# Designing a nanobody against an anti-sigma factor antagonist

The target is an anti-sigma factor antagonist from Anaerolineae, possibly just one domain of it.

Target sequence: MTANKLEVTVHYQPNAAVFDLSGELTALAGEALQAAYGAAENQNPEVIFLNFASVDYINSTGIAAIISLLARARQANRSLMAYGLRPFYAELFEVAGLANYMPILSAEADLLEPA

Starting nanobody binder, numbered sequentially along the chain: QVQLVESGGGLVQAGDSLRLSCAASGRTPYRYAMAWFRQAPGKEREFVAAINNIFGSTYYADSVRGRFTISKDNAKNTVNLRMNSLKSEDTAIYYCAASLPRGKILVPNEEEYDYWGQGTQVTVSS

Predicted structure:
């Protein structure tokens, strides 16, 4: 098992970048995230989506790495948004107040029934 | 200014197929969800179909499920509505709409969509 290093795969949609995250979000994640951001900013995306679907573990230094990335994006007037978080981590981001600055998206939040 | 442009409308006979396309001109905000709505003469505008560009999920009004297919063409940066087995009650102006990214969206609700096209007429004769 080689889950102690985060890997980031960048792909693009019109006016957006998507970072597919795989592995563990810990102290080692910062370099990979900042490298992905540096590559993506050349496309001048309006929004960067962080895909957490393959992230198995997040600790406090991993959260700090995300906050650093968020600060960089906000200075450039880019939005950062997250999806694929396990419910436990999505709730943790909500309680920690991170979701106020980086919206947590979910397919289950899309409602089909008229009110 | 963001402009959504619908194309592919026209006059057809019941049982025919049509394909509508929705494109945006210029540099546009990211379109998180895209939808088709329609308005028949004397009726309120109603939801037809939608696609979420992040999750790939598709949504259909009951009246069109199984007959219409919404899809995205990434190469052309368009969203398309393939309409099969058309009926006279499908006669309407069809509008394309797009929403900005948000944490929660009520897909059939017009107020969720930030940008709209001018519409394309589809007329289905008996």
């Amino acid at each position: 098992m080689t889950a102690n290093k985060l890997e980031v795969t960048v792909h693009y949609q019109p006016n957006a970048a998507v970072f597919d995250l795989s592995g563990e979000l810990t102290a080692l994640a910062g370099e990979a995230l900042q490298a992905a951001y540096g590559a993506a900013e050349n496309q001048n995306p309006e929004v960067i989506f962080l895909n957490f679907a393959s992230v198995d573990y997040i600790n406090s230094t991993g959260i700090a790495a995300i906050i650093s990335l968020l600060a960089r994006a906000r200075q450039a007037n880019r939005s950062l948004m997250a999806y694929g978080l396990r419910p436990f981590y999505a709730e943790l981001f909500e309680v920690a107040g991170l979701a106020n600055y980086m919206p947590i998206l979910s397919a289950e939040a899309d409602l089909l029934e008229p009110a | 200014q963001v402009q959504l442009v619908e194309s592919g409308g026209g006059l057809v006979q019941a049982g025919d197929s049509l394909r509508l396309s929705c494109a945006a001109s210029g540099r546009t905000p990211y379109r998180y969800a895209m939808a088709w709505f329609r308005q028949a003469p004397g009726k309120e505008r109603e939801f037809v179909a939608a696609i979420n560009n992040i999750f790939g999920s598709t949504y259909y009004a009951d009246s069109v499920r199984g007959r219409f297919t919404i899809s995205k063409d990434n190469a052309k940066n368009t969203v398309n509505l393939r309409m099969n087995s058309l009926k006279s009650e499908d006669t309407a102006i069809y509008y394309c709409a797009a929403s900005l990214p948000r944490g929660k969206i009520l897909v059939p609700n017009e107020e969720e969509y930030d940008y709209w096209g001018q519409g394309t007429q589809v007329t289905v004769s008996s």

All structures and outcomes here are computed rather than measured, with each effect judged by comparing predicted interfaces.

## CDR1 and CDR2 against the target's strands

Each mutant is compared with the reference, the best binder so far, which at first is the starting design. What does I54V in CDR2 do?

Result: It is predicted to destabilize the complex. Like the isoleucine, V54 rests on target F49 and Y83, but it is one carbon shorter and probably fills this aromatic patch less well. Binder Y59 also loses contact with target L112.

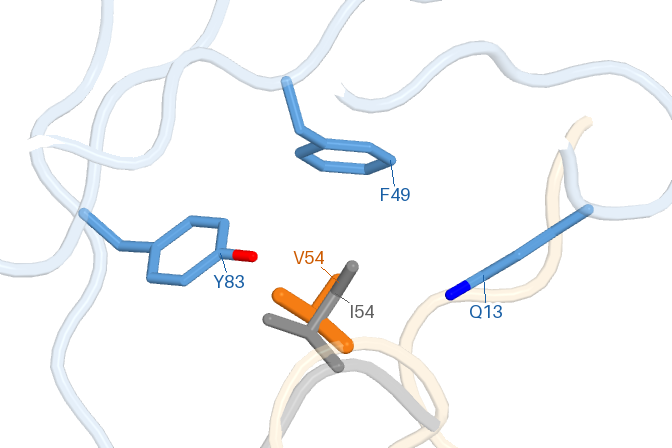
I54V near target Q13, F49 and Y83, with the old side chain gray, the new one orange and target residues blue. Each close-up shows one of several predicted models, with close polar atoms joined by dashes; a bond that most other predictions lack is treated as absent in the text.

How does the binder respond to Y30A in CDR1?

Result: This substitution is predicted to destabilize the complex. Binder Y30 hydrogen-bonds to target Q13 and lies against Q13, A16, V47 and F49, whereas alanine reaches only V47. Binder N53 picks up a hydrogen bond to Q13, but CDR3 loses some of its hold on target L111. A methyl group seems too small to replace the ring.

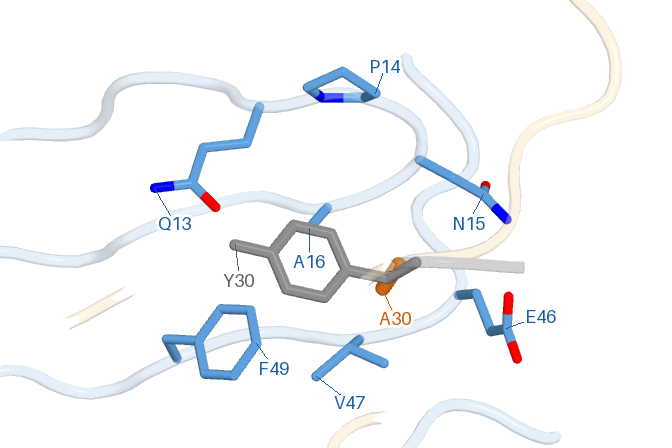
Y30A with target Q13, A16, V47 and F49.

## The CDR loops and the two ends of the target chain

What happens when N52F in CDR2 joins R102G and K104R in CDR3?

Result: The trio is predicted to destabilize the complex greatly. In the reference, binder N52 hydrogen-bonds to target D110, R102 grazes target L105, and K104 leans on target A109. The model cannot place the mutant reliably, so there are no new contacts to show which substitution matters.

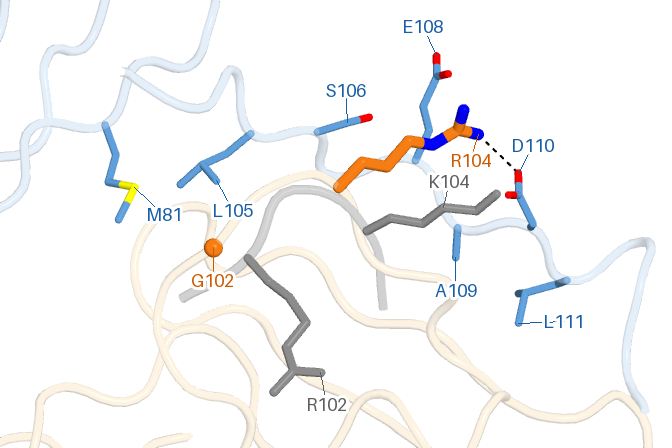
K104R and R102G near target L105, A109 and D110.

Is there room for Y30W in CDR1 together with P101W and I105Y in CDR3?

Result: The mutant is predicted to destabilize the complex severely, leaving no dependable binding mode. Binder Y30 and P101 both meet target F49, while I105 touches target D110 and pairs its backbone with L111. Larger rings could crowd these sites, though none is tested separately.

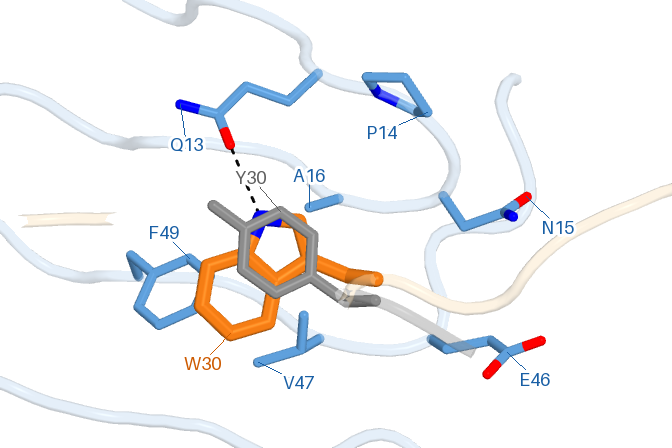
Y30W with target Q13, A16, V47 and F49.

What comes of pairing N53T in CDR2 with P108G in CDR3?

Result: Together they are predicted to destabilize the complex sharply, and the binder's placement becomes uncertain. Binder N53 only brushes target Q13 in the reference, and P108 rests on target L112. Threonine branches near the backbone and glycine adds flexibility, so altered loop shapes are possible, but the contacts do not settle the cause.

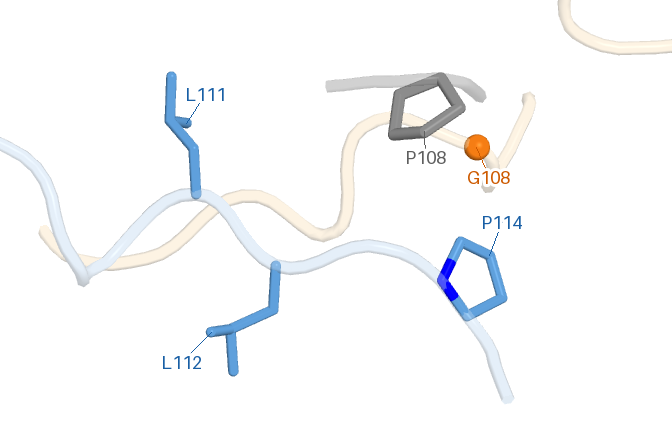
P108G beside target L111, L112 and P114.

How does R27F in CDR1 fare?

Result: This single substitution is predicted to destabilize the complex greatly. Binder R27 hydrogen-bonds to target N15 and the backbone of target N44. A phenylalanine side chain can do neither, and no trustworthy arrangement emerges. This polar edge of the target appears to need a hydrogen-bond donor.

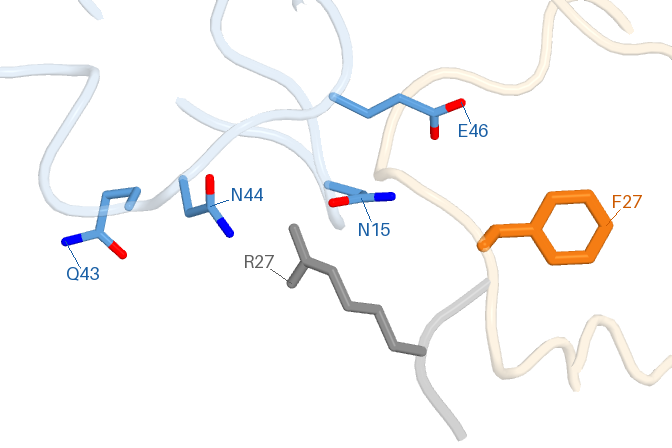
R27F, overlaid on the reference's pose, near target N15, N44 and E46.

## CDR3 along the target's C-terminal segment

What is the effect of V107G with P108S?

Result: The pair is predicted to destabilize the complex. Binder V107 and P108 both rest on target L112, and V107 makes a backbone hydrogen bond with L111. Their replacements only skim L112. Binder I105 also loses its backbone bond to L111, and both it and N52 let go of target D110. A less hydrophobic, more flexible loop probably follows the target's tail less closely.

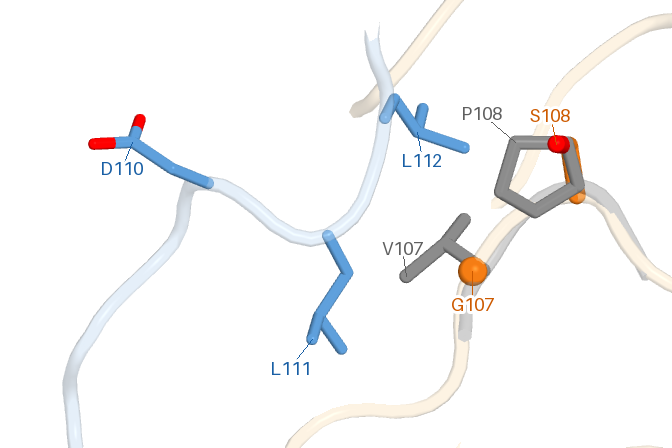
V107G and P108S beside target D110, L111 and L112.

What does G103V change?

Result: It is predicted to stabilize the complex, and the mutant becomes the reference. Binder G103 makes only glancing contact with target I104, L105 and A109, whereas V103 forms a backbone hydrogen bond with target S106. Valine favors an extended backbone, which may set up this pairing. The backbone of binder N53 also bonds to target Q13, although N52, Y59 and I105 lose interactions with target D110.

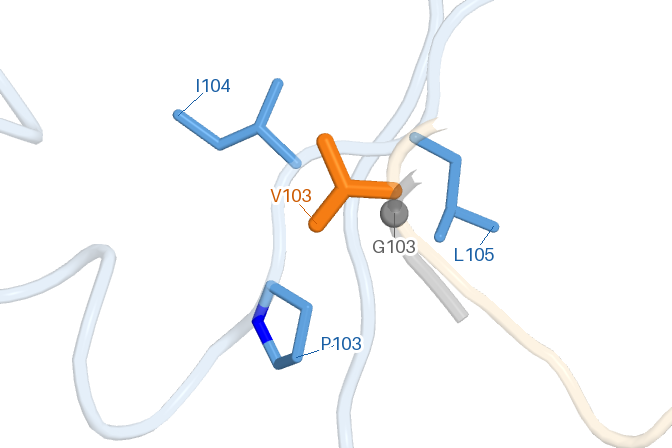
G103V near target P103, I104 and L105.

With V103 in place, how does P101S fare?

Result: The serine is predicted to destabilize the complex. Binder P101 sits against target M81, but S101 finds no lasting partner and the binder shifts. Binder Y32 moves from target L105 to F49 and M81, R102 also meets M81, and the backbone bond between V103 and target S106 disappears. Proline likely supplies both a nonpolar surface and a useful constraint on the loop.

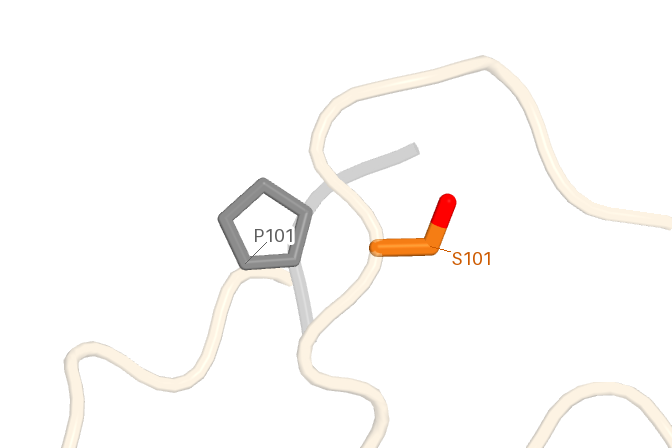
P101S, with the old binder overlaid on the new pose and no target residue near enough to be drawn.

## CDR1 and the surface around target F49

Can Y30R stand in for the tyrosine?

Result: Arginine is predicted to destabilize the complex severely, with no reliable docking. In this reference, binder Y30 keeps its contacts with target Q13, A16, V47 and F49, and its backbone bonds to target E46. Despite that nearby acid, a flexible, charged side chain seems poorly suited to the largely nonpolar patch.

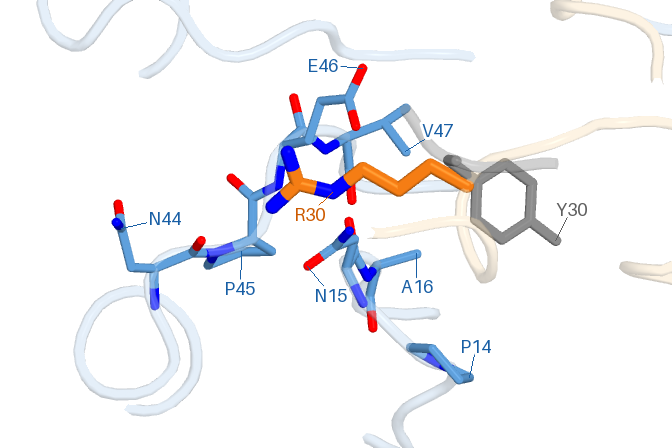
Y30R, overlaid on the reference's pose, near target A16, E46 and V47.

What about T28I and Y30M in CDR1, combined with L106R in CDR3?

Result: The combination is predicted to destabilize the complex greatly, and the model cannot settle on a placement. In the reference, the backbone of binder T28 bonds to target N15, and L106 lightly touches target D110. Methionine lacks the ring and hydroxyl of binder Y30, a plausible cost given the other mutants there, but its share cannot be separated.

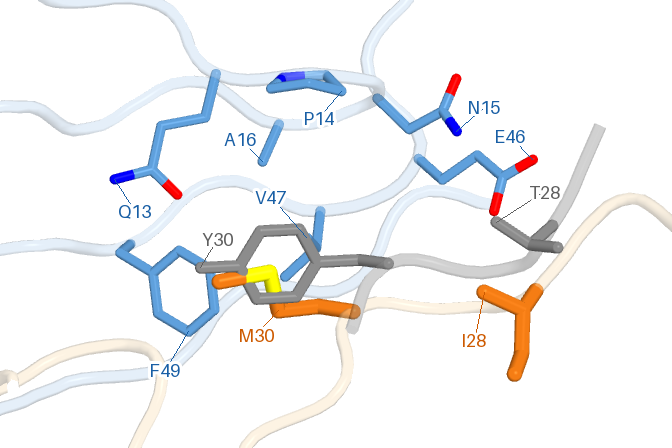
Y30M and T28I near target Q13, N15, V47 and F49.

## CDR2 and CDR3 from the aromatic patch to the tail

What do I54L in CDR2 and K104R in CDR3 do together?

Result: They are predicted to stabilize the complex, and both carry into the new reference. Binder L54 keeps the contacts with target F49 and Y83, perhaps fitting better because it branches farther from the backbone. Binder R104 lies against target L111, where the lysine met D110. Binder N52, Y59 and I105 re-engage D110, while V103 loses its backbone bond to target S106. Neither substitution can be credited alone.

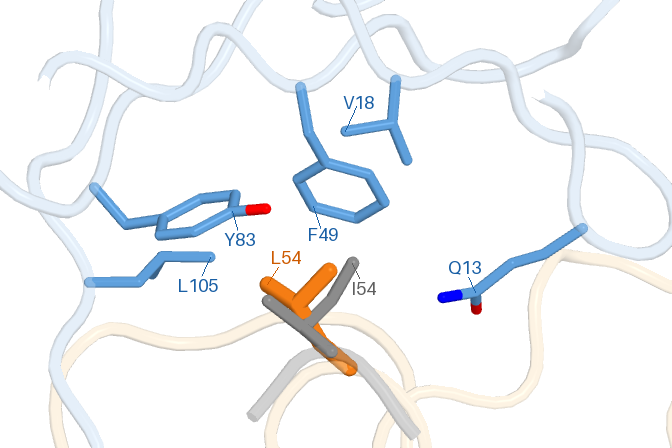
I54L with target V18, F49 and Y83.

What happens if Y32G in CDR1 accompanies the reversions L54I and R104K?

Result: This mutant is predicted to destabilize the complex sharply and has no credible docked arrangement. The reversions restore an earlier reference that did dock, which points to Y32G. Binder Y32 covers target L105, and glycine has no side chain to do so.

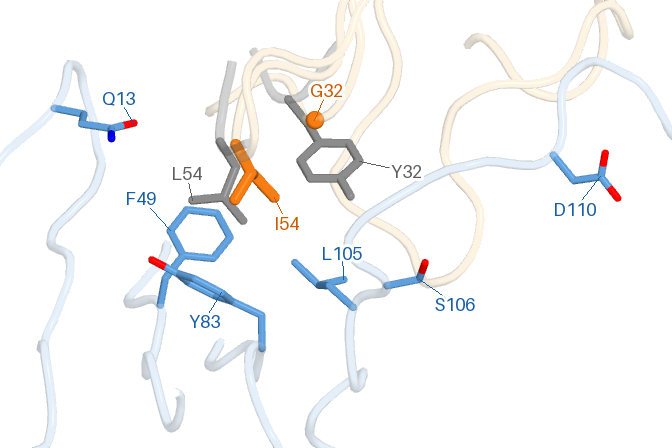
L54I and Y32G near target F49, Y83 and L105.

How does L54I fare alongside V107A in CDR3?

Result: These substitutions are predicted to destabilize the complex. Binder I54 still meets target F49 and Y83. A107 still touches target L111, but its backbone partner moves from L111 to L112. Some contacts form, including binder N52 with L111, while Y59 and I105 leave target D110 and P108 leaves L112. The smaller alanine may let the loop slip, though the reversion could also contribute.

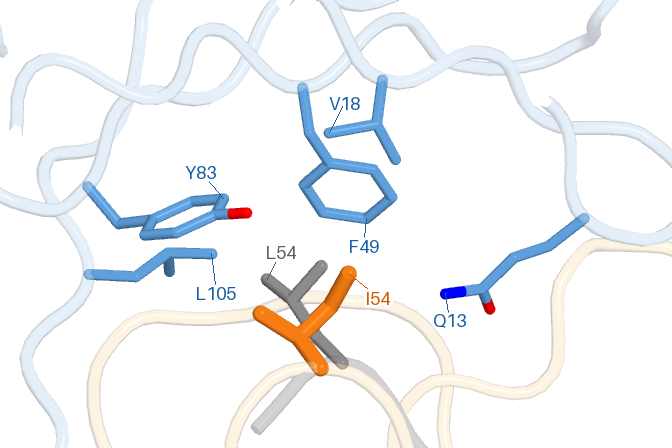
L54I with target V18, F49 and Y83.

What follows from N52I in CDR2 with L106N and P108G in CDR3?

Result: The set is predicted to stabilize the complex, and all three substitutions enter the reference. Binder I52 gives up the hydrogen bond to target D110 and has no steady partner. L106 lay against target L111, E113 and P114, whereas N106 meets D110 and L112 and hydrogen-bonds to the L112 backbone. G108 only skims the tail where proline rested on L112.

Elsewhere, binder framework residue F47 reaches target L111, Y59 moves from target D110 to A109, and the L54 backbone bonds to target Q13. The tail seems to settle into a different fit, with no single substitution shown to be responsible. P108G also appeared with N53T, so its value may depend on its companions.

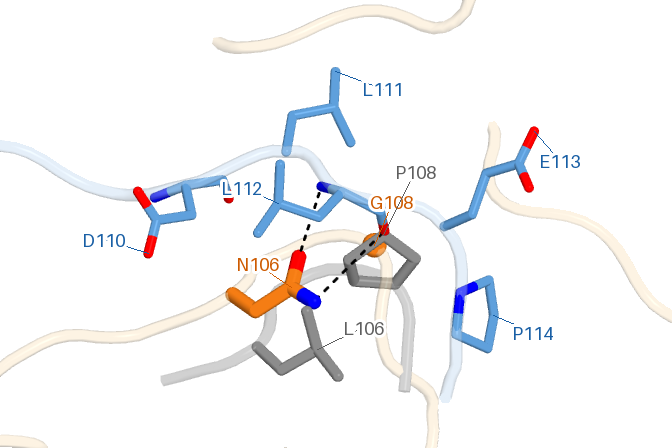
L106N and P108G along target D110, L111, L112 and P114.

## The CDR loops around target Q13 and L105

What is the outcome of P29S in CDR1, N53H in CDR2 and N106G in CDR3?

Result: The mutant is predicted to destabilize the complex. Like the proline, binder S29 only brushes target N15 and E46. H53 keeps the backbone bond to target Q13 and adds contact with Q13 and P14. G106, however, loses the hydrogen bond to target L112, and binder R104 loses contact with target S106 and E108. These CDR3 losses plausibly outweigh the gain in CDR2.

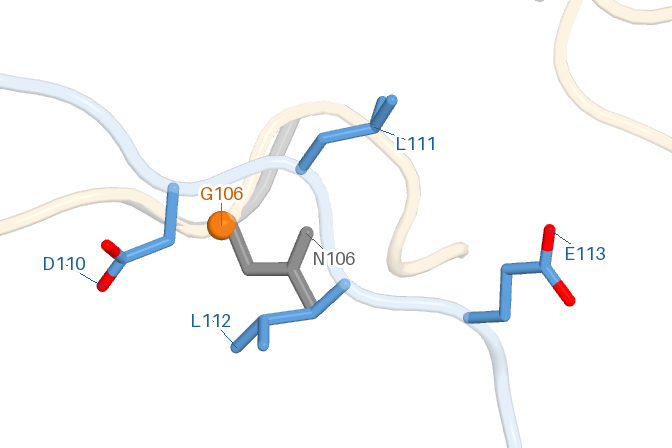
N106G beside target D110, L111 and L112.

What does Y32S in CDR1 do by itself?

Result: It is predicted to destabilize the complex greatly. Binder Y32 rests on target L105, while S32 holds no steady contact. Binder I52 gains contact with target A109, but R104 loses its hydrogen bond to target S106 and its salt bridge with E108. Together with Y32G, this suggests that the ring both covers L105 and supports CDR3.

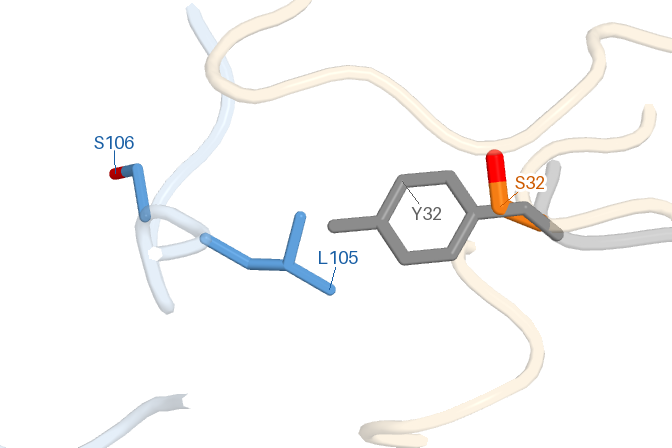
Y32S near target L105 and S106.

## What this target wants from a binder

The best design carries N52I, I54L, G103V, K104R, L106N and P108G. Together they are predicted to stabilize the complex greatly relative to the start, and the modelled interface is confident.

Final sequence: QVQLVESGGGLVQAGDSLRLSCAASGRTPYRYAMAWFRQAPGKEREFVAAIINLFGSTYYADSVRGRFTISKDNAKNTVNLRMNSLKSEDTAIYYCAASLPRVRINVGNEEEYDYWGQGTQVTVSS

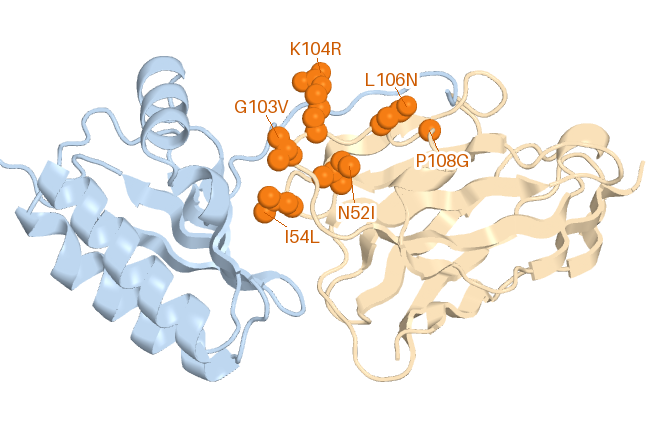
The whole final complex, with the target pale blue, the binder pale orange and side chains that differ from the start as orange spheres.

On the target's strands, the predictions favor large nonpolar and aromatic side chains. Binder Y30 covers target A16, V47 and F49 while hydrogen-bonding to Q13, and Y32 covers L105. Binder L54 meets target F49 and Y83, F55 also meets Y83, and P101 rests on M81. At the polar edge, R27 is favored over phenylalanine, although its hydrogen bonds are not evident in the final model.

Along the target's tail, the predictions favor a CDR3 that pairs backbone to backbone: binder V103 with target S106, and I105 and V107 with D110. Polar side chains complete the fit, with binder R104 forming salt bridges to target E108 and D110, and N106 bonding to the L112 backbone. Binder V107 and F47 give target L111 nonpolar partners. Of the retained substitutions, only G103V is tested alone, so the others are supported as groups.

The predictions argue against replacing either CDR1 tyrosine, putting a nonpolar ring at binder position 27, shortening residue 54 to valine or exchanging P101 for serine. Mutants that shrink binder V107 or remove the N106 side chain also fare worse, though always alongside other substitutions.